The target was a phosphopantetheine-binding protein from the Burkholderia cepacia complex.

Target sequence: QVREYEAPVGDTEQAIARIWAALLNIEQVGRHDNFFDLGGHSLLATQVTARIREAFEVEIPLNEIFRSQTLVKLAEAVVSIRLSNYDEQEILALTAELDSISEEELRKLIANEYDNSVDIE

Starting minibinder sequence: MKEEKRKLIRKIFSFLTALSQLPENGKVDEDLAVAIKSFRSGLIRAVVDDDDDDDDDDAAFLTLSSIKFILRSFISSQ

Co-folded model of the target and the binder:
């Protein structure tokens, strides 16, 4: 059975694909590609977790790389672990802090946060 | 003061972005999934699709009401 290339889908898959490409010194990573089939090994897996920590601010246990060996599976694990870092108390606090912000302030903050790729006006 | 509010918005949008990347395999209820989809569409329009747009009103889904709804709904689903 032939496995065809399928491009990464979504920001998380694309970001991890770039990490794998850089660490494995390859140009193209498909969403169903297996890290270890592409030449990955334990030492590189450690570097993957460090790069993911830098990119997503999340601690991925090393054994997760061995459990979630395809790009798509690792991306799902990263999202799930990222979300598990927010508990109910933290979400409630974020919600409460929003009560101090007006719609006008929100628009300004969004514009400033995403202004790095857009010309000024 | 601006720095505190920028950090707040960054944290909230980081969380909402992660939420929007969940697989749609029924991991959240339908109303939350619709709200997340609307947030994702609004964020994409604010960042990428600003040069050609007939649907200016849809970008308004980045509102306090929609953000609070998503956050509260996520808490309830825990």
């Amino acid at each position: 059975q032939v496995r065809e290339y399928e491009a990464p889908v979504g920001d998380t898959e694309q970001a991890i694909a770039r990490i794998w490409a850089a660490l494995l010194n390859i140009e193209q990573v498909g969403r169903h590609d297996n890290f270890f089939d592409l030449g990955g090994h334990s030492l590189l897996a450690t570097q993957v977790t460090a790069r993911i920590r830098e990119a997503f601010e999340v601690e991925i246990p090393l054994n997760e790389i061995f459990r979630s060996q395809t790009l798509v599976k690792l991306a799902e694990a990263v999202v799930s672990i990222r979300l598990s870092n927010y508990d109910e108390q933290e979400i409630l606090a974020l919600t409460a802090e929003l009560d101090s912000i007006s719609e006008e302030e929100l628009r300004k903050l969004i514009a400033n946060e995403y202004d790095n790729s857009v010309d000024i006006e | 003061m601006k720095e505190e509010k920028r950090k707040l918005i960054r944290k909230i949008f980081s969380f909402l972005t992660a939420l929007s990347q969940l697989p749609e395999n029924g991991k959240v209820d339908e109303d939350l999934a619709v709200a997340i989809k609307s947030f994702r569409s609004g964020l994409i329009r604010a960042v990428v699709d600003d040069d050609d747009d007939d649907d200016d009103d849809d970008a308004a889904f980045l509102t306090l009401s929609s953000i609070k709804f998503i956050l509260r709904s996520f808490i309830s689903s825990q």

All structures and outcomes described here were computed, and none was confirmed by experiment.

## Design 1

With binder mutations K11E and L71K, predicted affinity fell below that of the starting design. K11, in helix 1, had rested against target L94, and L71, in helix 3, against target I91 and T95. The variant could not be placed reliably, but a charge at position 71 may have suited that largely nonpolar patch poorly.

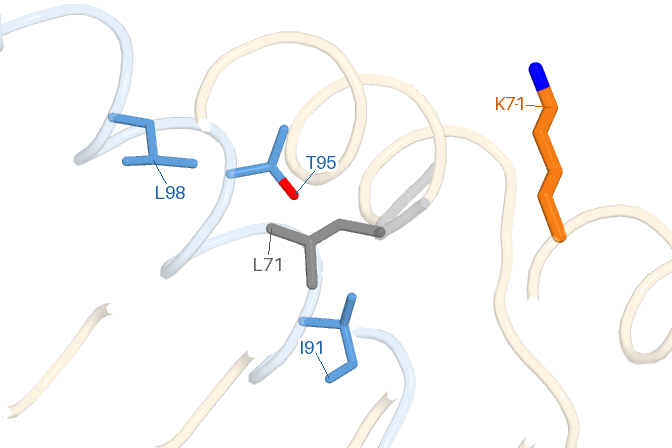
L71K overlaid on the earlier pose near target I91, T95 and L98, with the old side chain gray, the new one orange and target residues blue. Throughout, dashed lines are the polar contacts of just the one model drawn; the text counts only contacts that most of the models share.

## Design 2

Modelled binding deteriorated after L22R, P23F and L71I. In a binder loop, L22 had met target V79 and L83, while P23 lay against target E76. No dependable pose emerged, so the cost of altering the loop could not be separated from that of reshaping position 71.

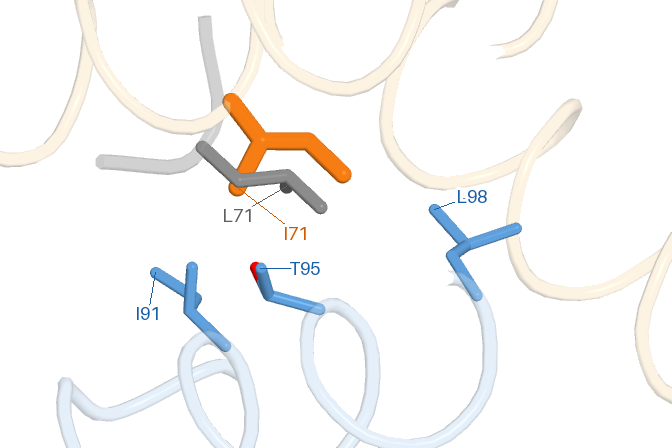
L71I beside target I91, T95 and L98.

## Design 3

Under T63V and L71N, predicted binding was severely impaired. T63, in helix 3, had only grazed target E103 and L106. Placing a polar amide where leucine had covered target I91 seemed the likelier cause, although the new arrangement was uncertain.

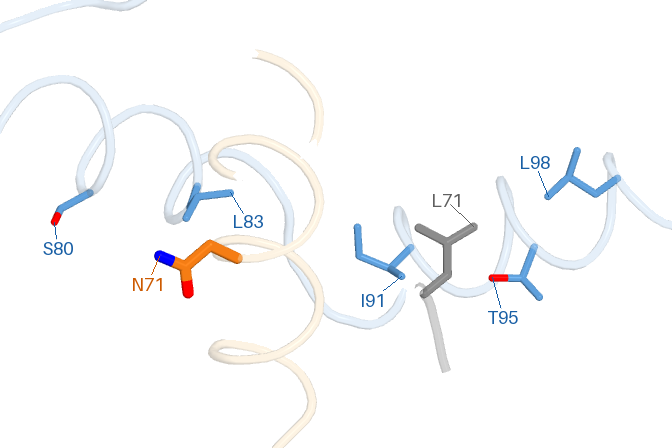
L71N overlaid on the earlier pose, with target I91, T95 and L98.

## Design 4

R10L and F13A were expected to weaken recognition of the target. They removed from helix 1 both the charge that had paired with target E113 and the ring that had lain against target I110 and Y114. Either loss could have mattered, and no trustworthy pose distinguished them.

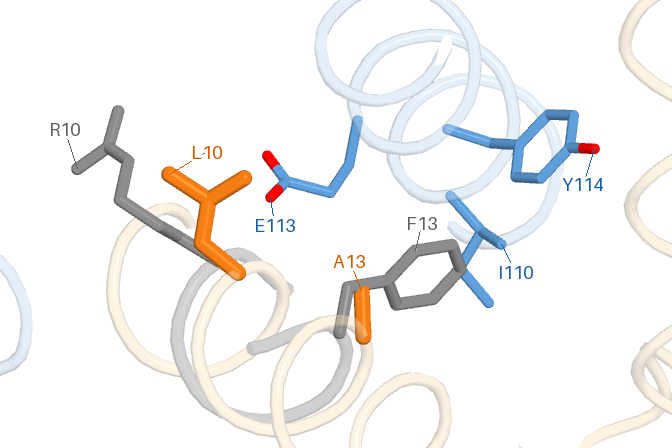
F13A and R10L with target I110, E113 and Y114.

## Design 5

R6K and L19E probably impaired binding, according to the prediction. The first conserved a charge that had scarcely reached target L109 and N112. The second put a carboxylate where helix 1 had met target L83, plausibly a costly place to shed water, though the variant's position was unresolved.

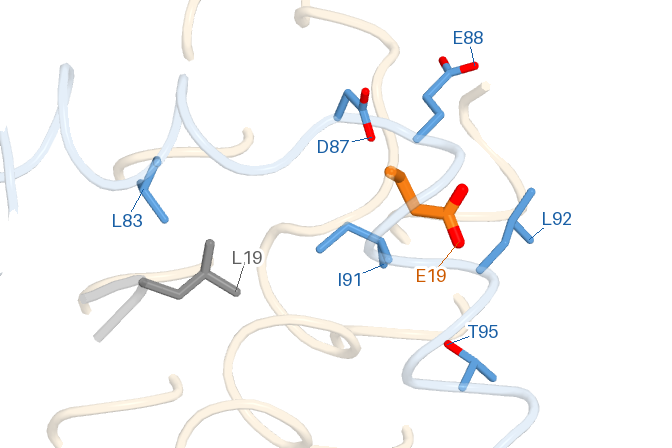
L19E overlaid on the earlier pose, with target L83, D87, E88 and I91.

## Design 6

With R6E, Q21E and L64K, the modelled interaction was favoured, and this design became the current lead. E6 stayed peripheral. E21 kept glutamine's hydrogen bond to target T12 and added bonds to the backbone of target D11 and T12, despite the nearby negative charge of D11.

In helix 3, K64 still lay against target L98 and E103, as leucine had, and also hydrogen-bonded to the target backbone at D99 and I101. Lysine offers both a nonpolar stem and a donor tip. Either set of backbone bonds may have contributed to the gain.

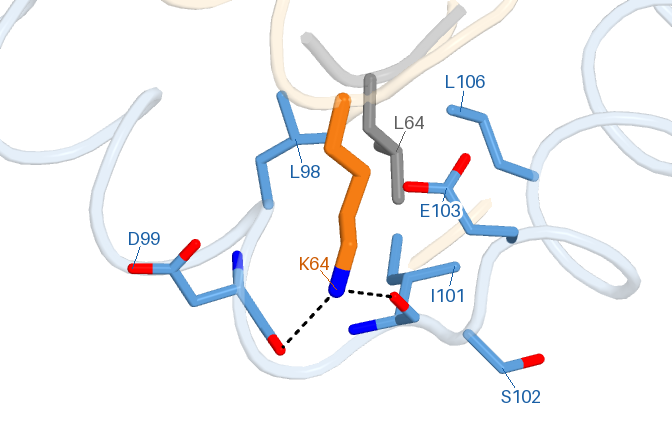
L64K among target L98, D99, I101 and E103.

## Design 7

R10L, F15L and L22Y brought a decline in predicted affinity from the current lead. L10 still touched target E113, but L15 lost phenylalanine's reach to target I91. Y22 hydrogen-bonded to target E13 while giving up leucine's contact with target L83. The new bond apparently did not repay the lost packing.

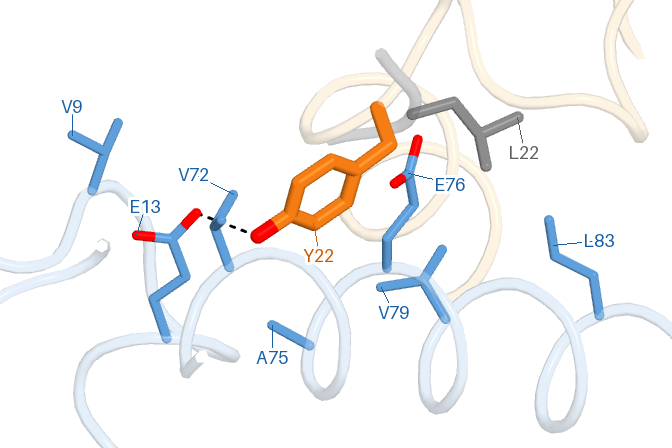
L22Y with target E13, A75, E76, V79 and L83.

## Design 8

After F13E and E21Y, computed binding deteriorated sharply. F13 had lain against target E113, which a glutamate might repel, and E21 had supplied the hydrogen bonds to target D11 and T12. Without a reliable pose, both explanations remained tentative.

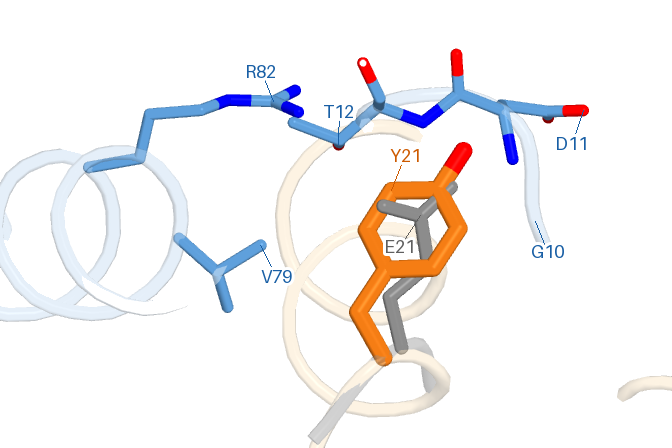
E21Y overlaid on the earlier pose near target G10, D11 and T12.

## Design 9

Predicted binding improved under E6R, E24K and F74Y, and all three were carried forward. The restored R6 formed a salt bridge with target E113, a plausible benefit where glutamate had only brushed target L109. Loop position 24 made no lasting contact in either form. In helix 3, Y74 kept phenylalanine's contact with target I91 but lost that with L83.

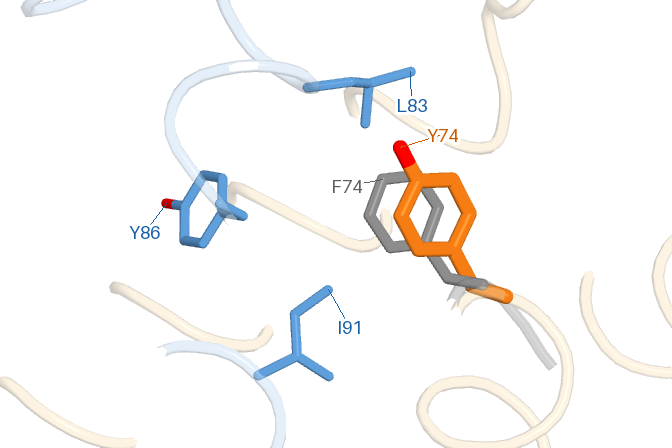
F74Y beside target L83, Y86 and I91.

## Design 10

With S14E and A18L, recognition was expected to continue essentially unaltered, so the current lead stood. L18 extended alanine's packing on target R82 and L83 to V79, whereas E14 lost serine's hydrogen bond to target R82. The two helix 1 changes may have offset each other.

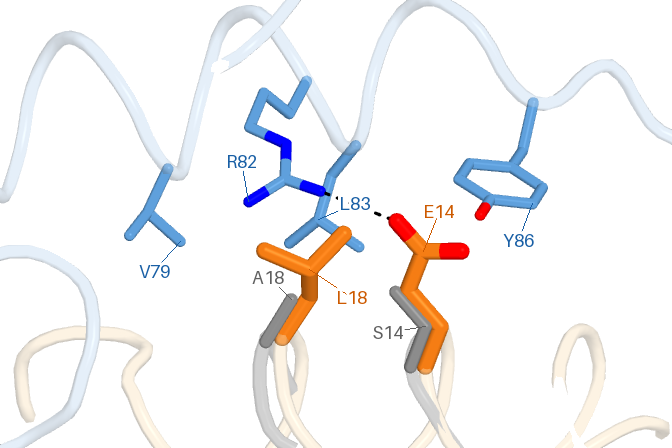
A18L and S14E with target V79, R82, L83 and Y86.

## Design 11

M1S and F15I probably strengthened binding, as modelled, and both entered the current lead. Position 1 had no steady partner before or after. I15 retained only target Y86 from phenylalanine's contacts with L83, Y86 and I91, while binder Y74 regained target L83. These contacts did not readily explain the gain.

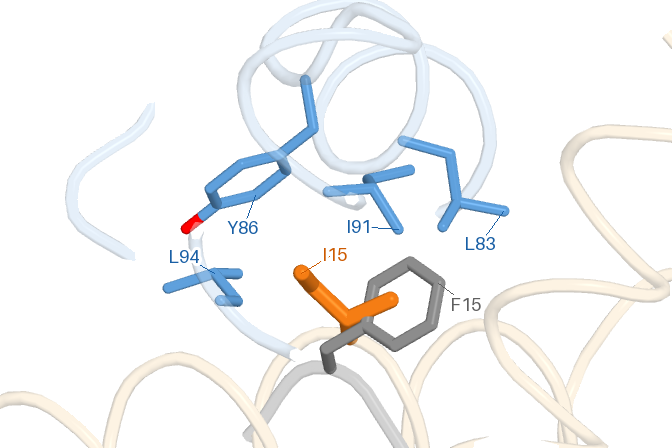
F15I with target L83, Y86, I91 and L94.

## Design 12

Under L8R, L22E and R72A, the predicted interaction was strongly disfavoured. R8, in helix 1, kept leucine's packing on target L94 and E97 and added a salt bridge to the latter. R72 had merely skimmed target T95. E22, however, lost target V79 and set a charge against target L83, perhaps the main penalty. Binder L71 also parted from target T95.

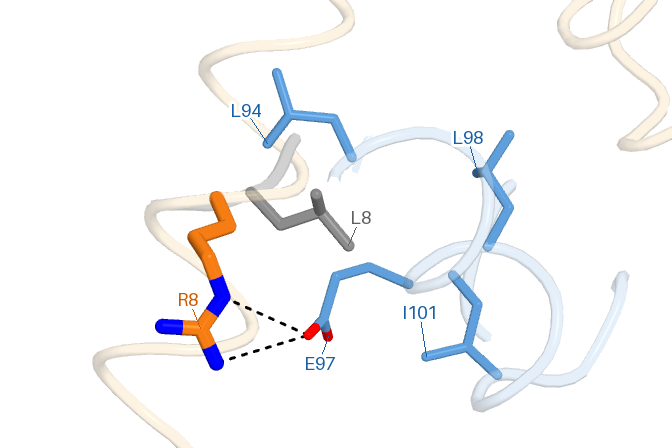
L8R beside target L94, E97 and I101.

## Design 13

L22A, I67L and I75L produced a steep decline in computed affinity. Alanine scarcely reached target V79 and L83, which leucine had covered. In helix 3, L67 kept target L98 but lost L106, while L75 preserved the contacts with target E88, I91 and L92. Thinner nonpolar packing at 22 and 67 was a reasonable explanation.

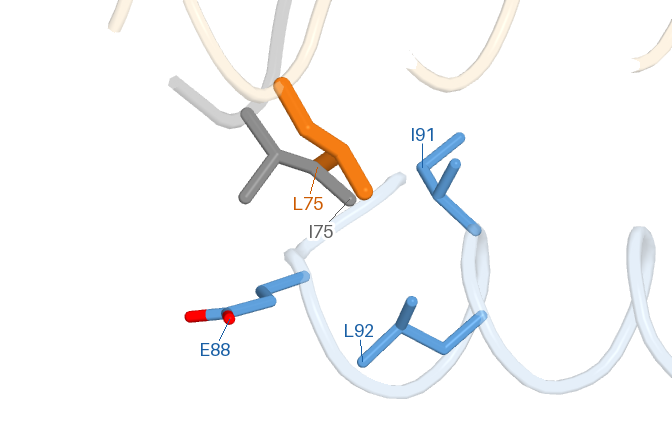
I75L against target E88, I91 and L92.

## Design 14

Modelled binding deteriorated greatly after L19N and L43A. The leucines had covered separate patches, L19 at target L83 and the loop residue L43 at target Y114. The variant had no convincing pose, but as with L19E, a polar group facing target L83 may have been costly.

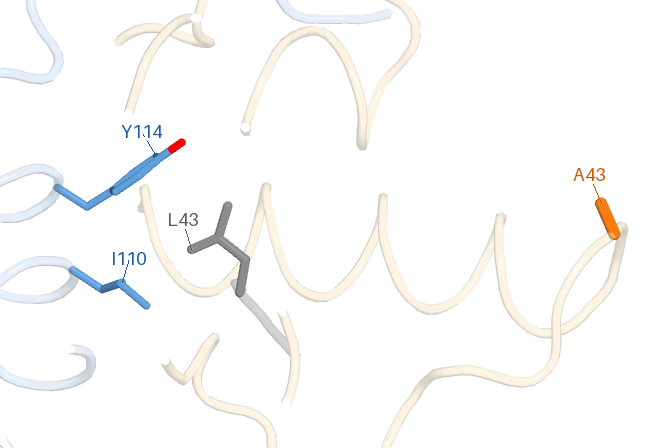
L43A overlaid on the earlier pose near target I110 and Y114.

## Design 15

Under F13Y and A18L, predicted binding improved, and both were retained. Y13 kept an aromatic ring against target Y114 while exchanging target I110 for E113. L18 again spanned target V79, R82 and L83, where alanine had reached only L83. Elsewhere, binder K11 gained a salt bridge to target E90, and binder S14 lost its bond to target R82. Broader packing may have helped, but neither mutation was tested alone.

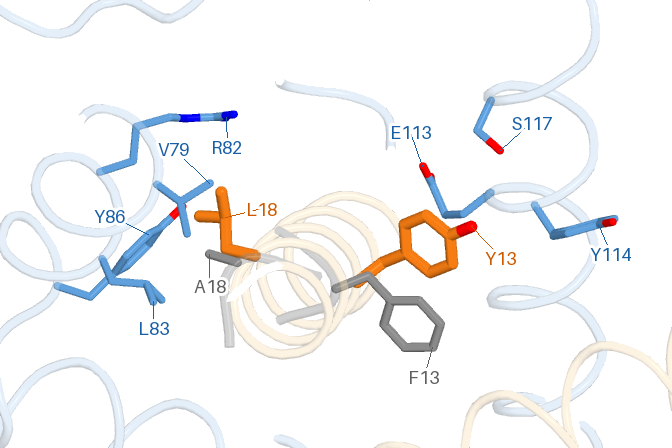
F13Y and A18L with target V79, R82, L83, E113 and Y114.

## Design 16

L43K, D52P and T63V were expected to improve recognition, and they joined the current lead. K43 surrendered most of leucine's contact with target I110 and Y114, loop position 52 still had no steady partner, and V63 lost threonine's faint contacts. The benefit may have been indirect, since binder I44 now settled against target R107 and I110.

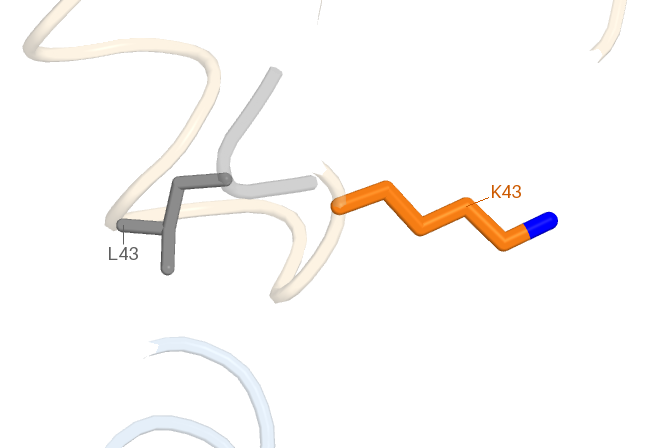
L43K with the old binder overlaid on the new pose and no target residue near enough to draw.

## Design 17

K5W, K43I and D56W probably impaired binding severely, by the prediction. In helix 1, W5 lay against target I101 and L109 but forfeited lysine's salt bridge to target E105. I43 recovered target I110 and Y114, and W56 leaned on target R107, which aspartate had only grazed. Binder I44 lost target R107 and I110, and binder K64 its bond to the backbone of target D99. The added bulk seemed to displace more useful interactions.

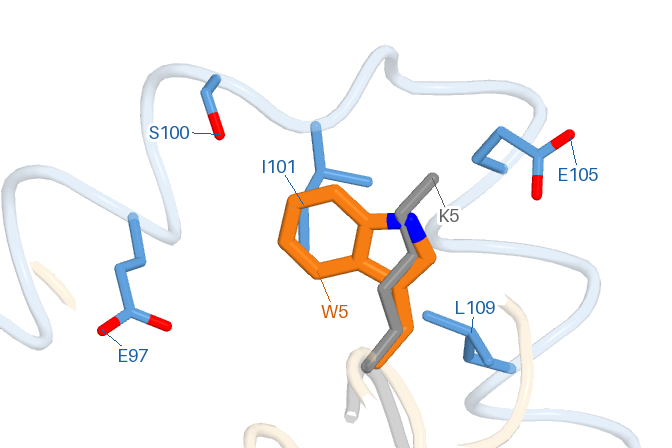
K5W with target I101, E105 and L109.

## The resulting binder

Design 16 was the best overall, with predicted binding far better than at the start and a confidently modelled interface. Its net mutations were M1S, F13Y, F15I, A18L, Q21E, E24K, L43K, D52P, T63V, L64K and F74Y.

Final sequence: SKEEKRKLIRKIYSILTLLSELPKNGKVDEDLAVAIKSFRSGKIRAVVDDDPDDDDDDAAFLVKSSIKFILRSYISSQ

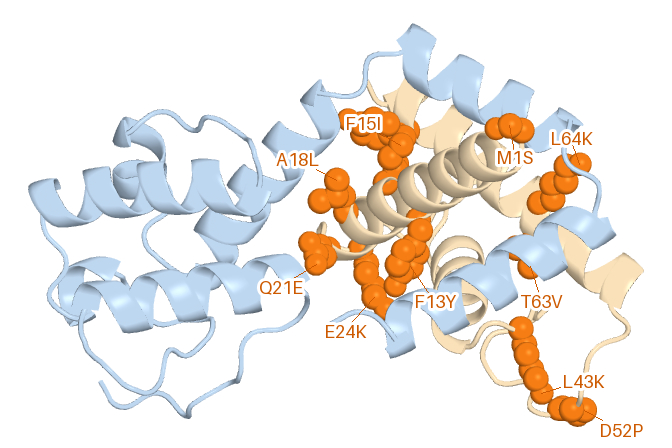
The final complex, with the target pale blue, the binder pale orange and side chains that differ from the start as orange spheres.

The predictions favoured nonpolar side chains along the target's helices: leucines at binder positions 18, 19 and 22 over the V79 and L83 patch, I15 at target Y86, I67 at target L98, and L71 and I75 around target I91. An aromatic residue at binder position 13 persisted in every lead. Around this packing, the preferred binder placed K5, R10, K11 and K68 opposite target E105, E113, E90 and D99, respectively, while its E21 and K64 hydrogen-bonded to the target backbone.

Designs fared worse in prediction when they carried polar or charged residues at 19 or 71, any tested replacement of L22, or alanine or glutamate at 13. Extra hydrophobic bulk offered no assurance of a gain. Because mutations always came in groups, these preferences for individual positions remained inferences.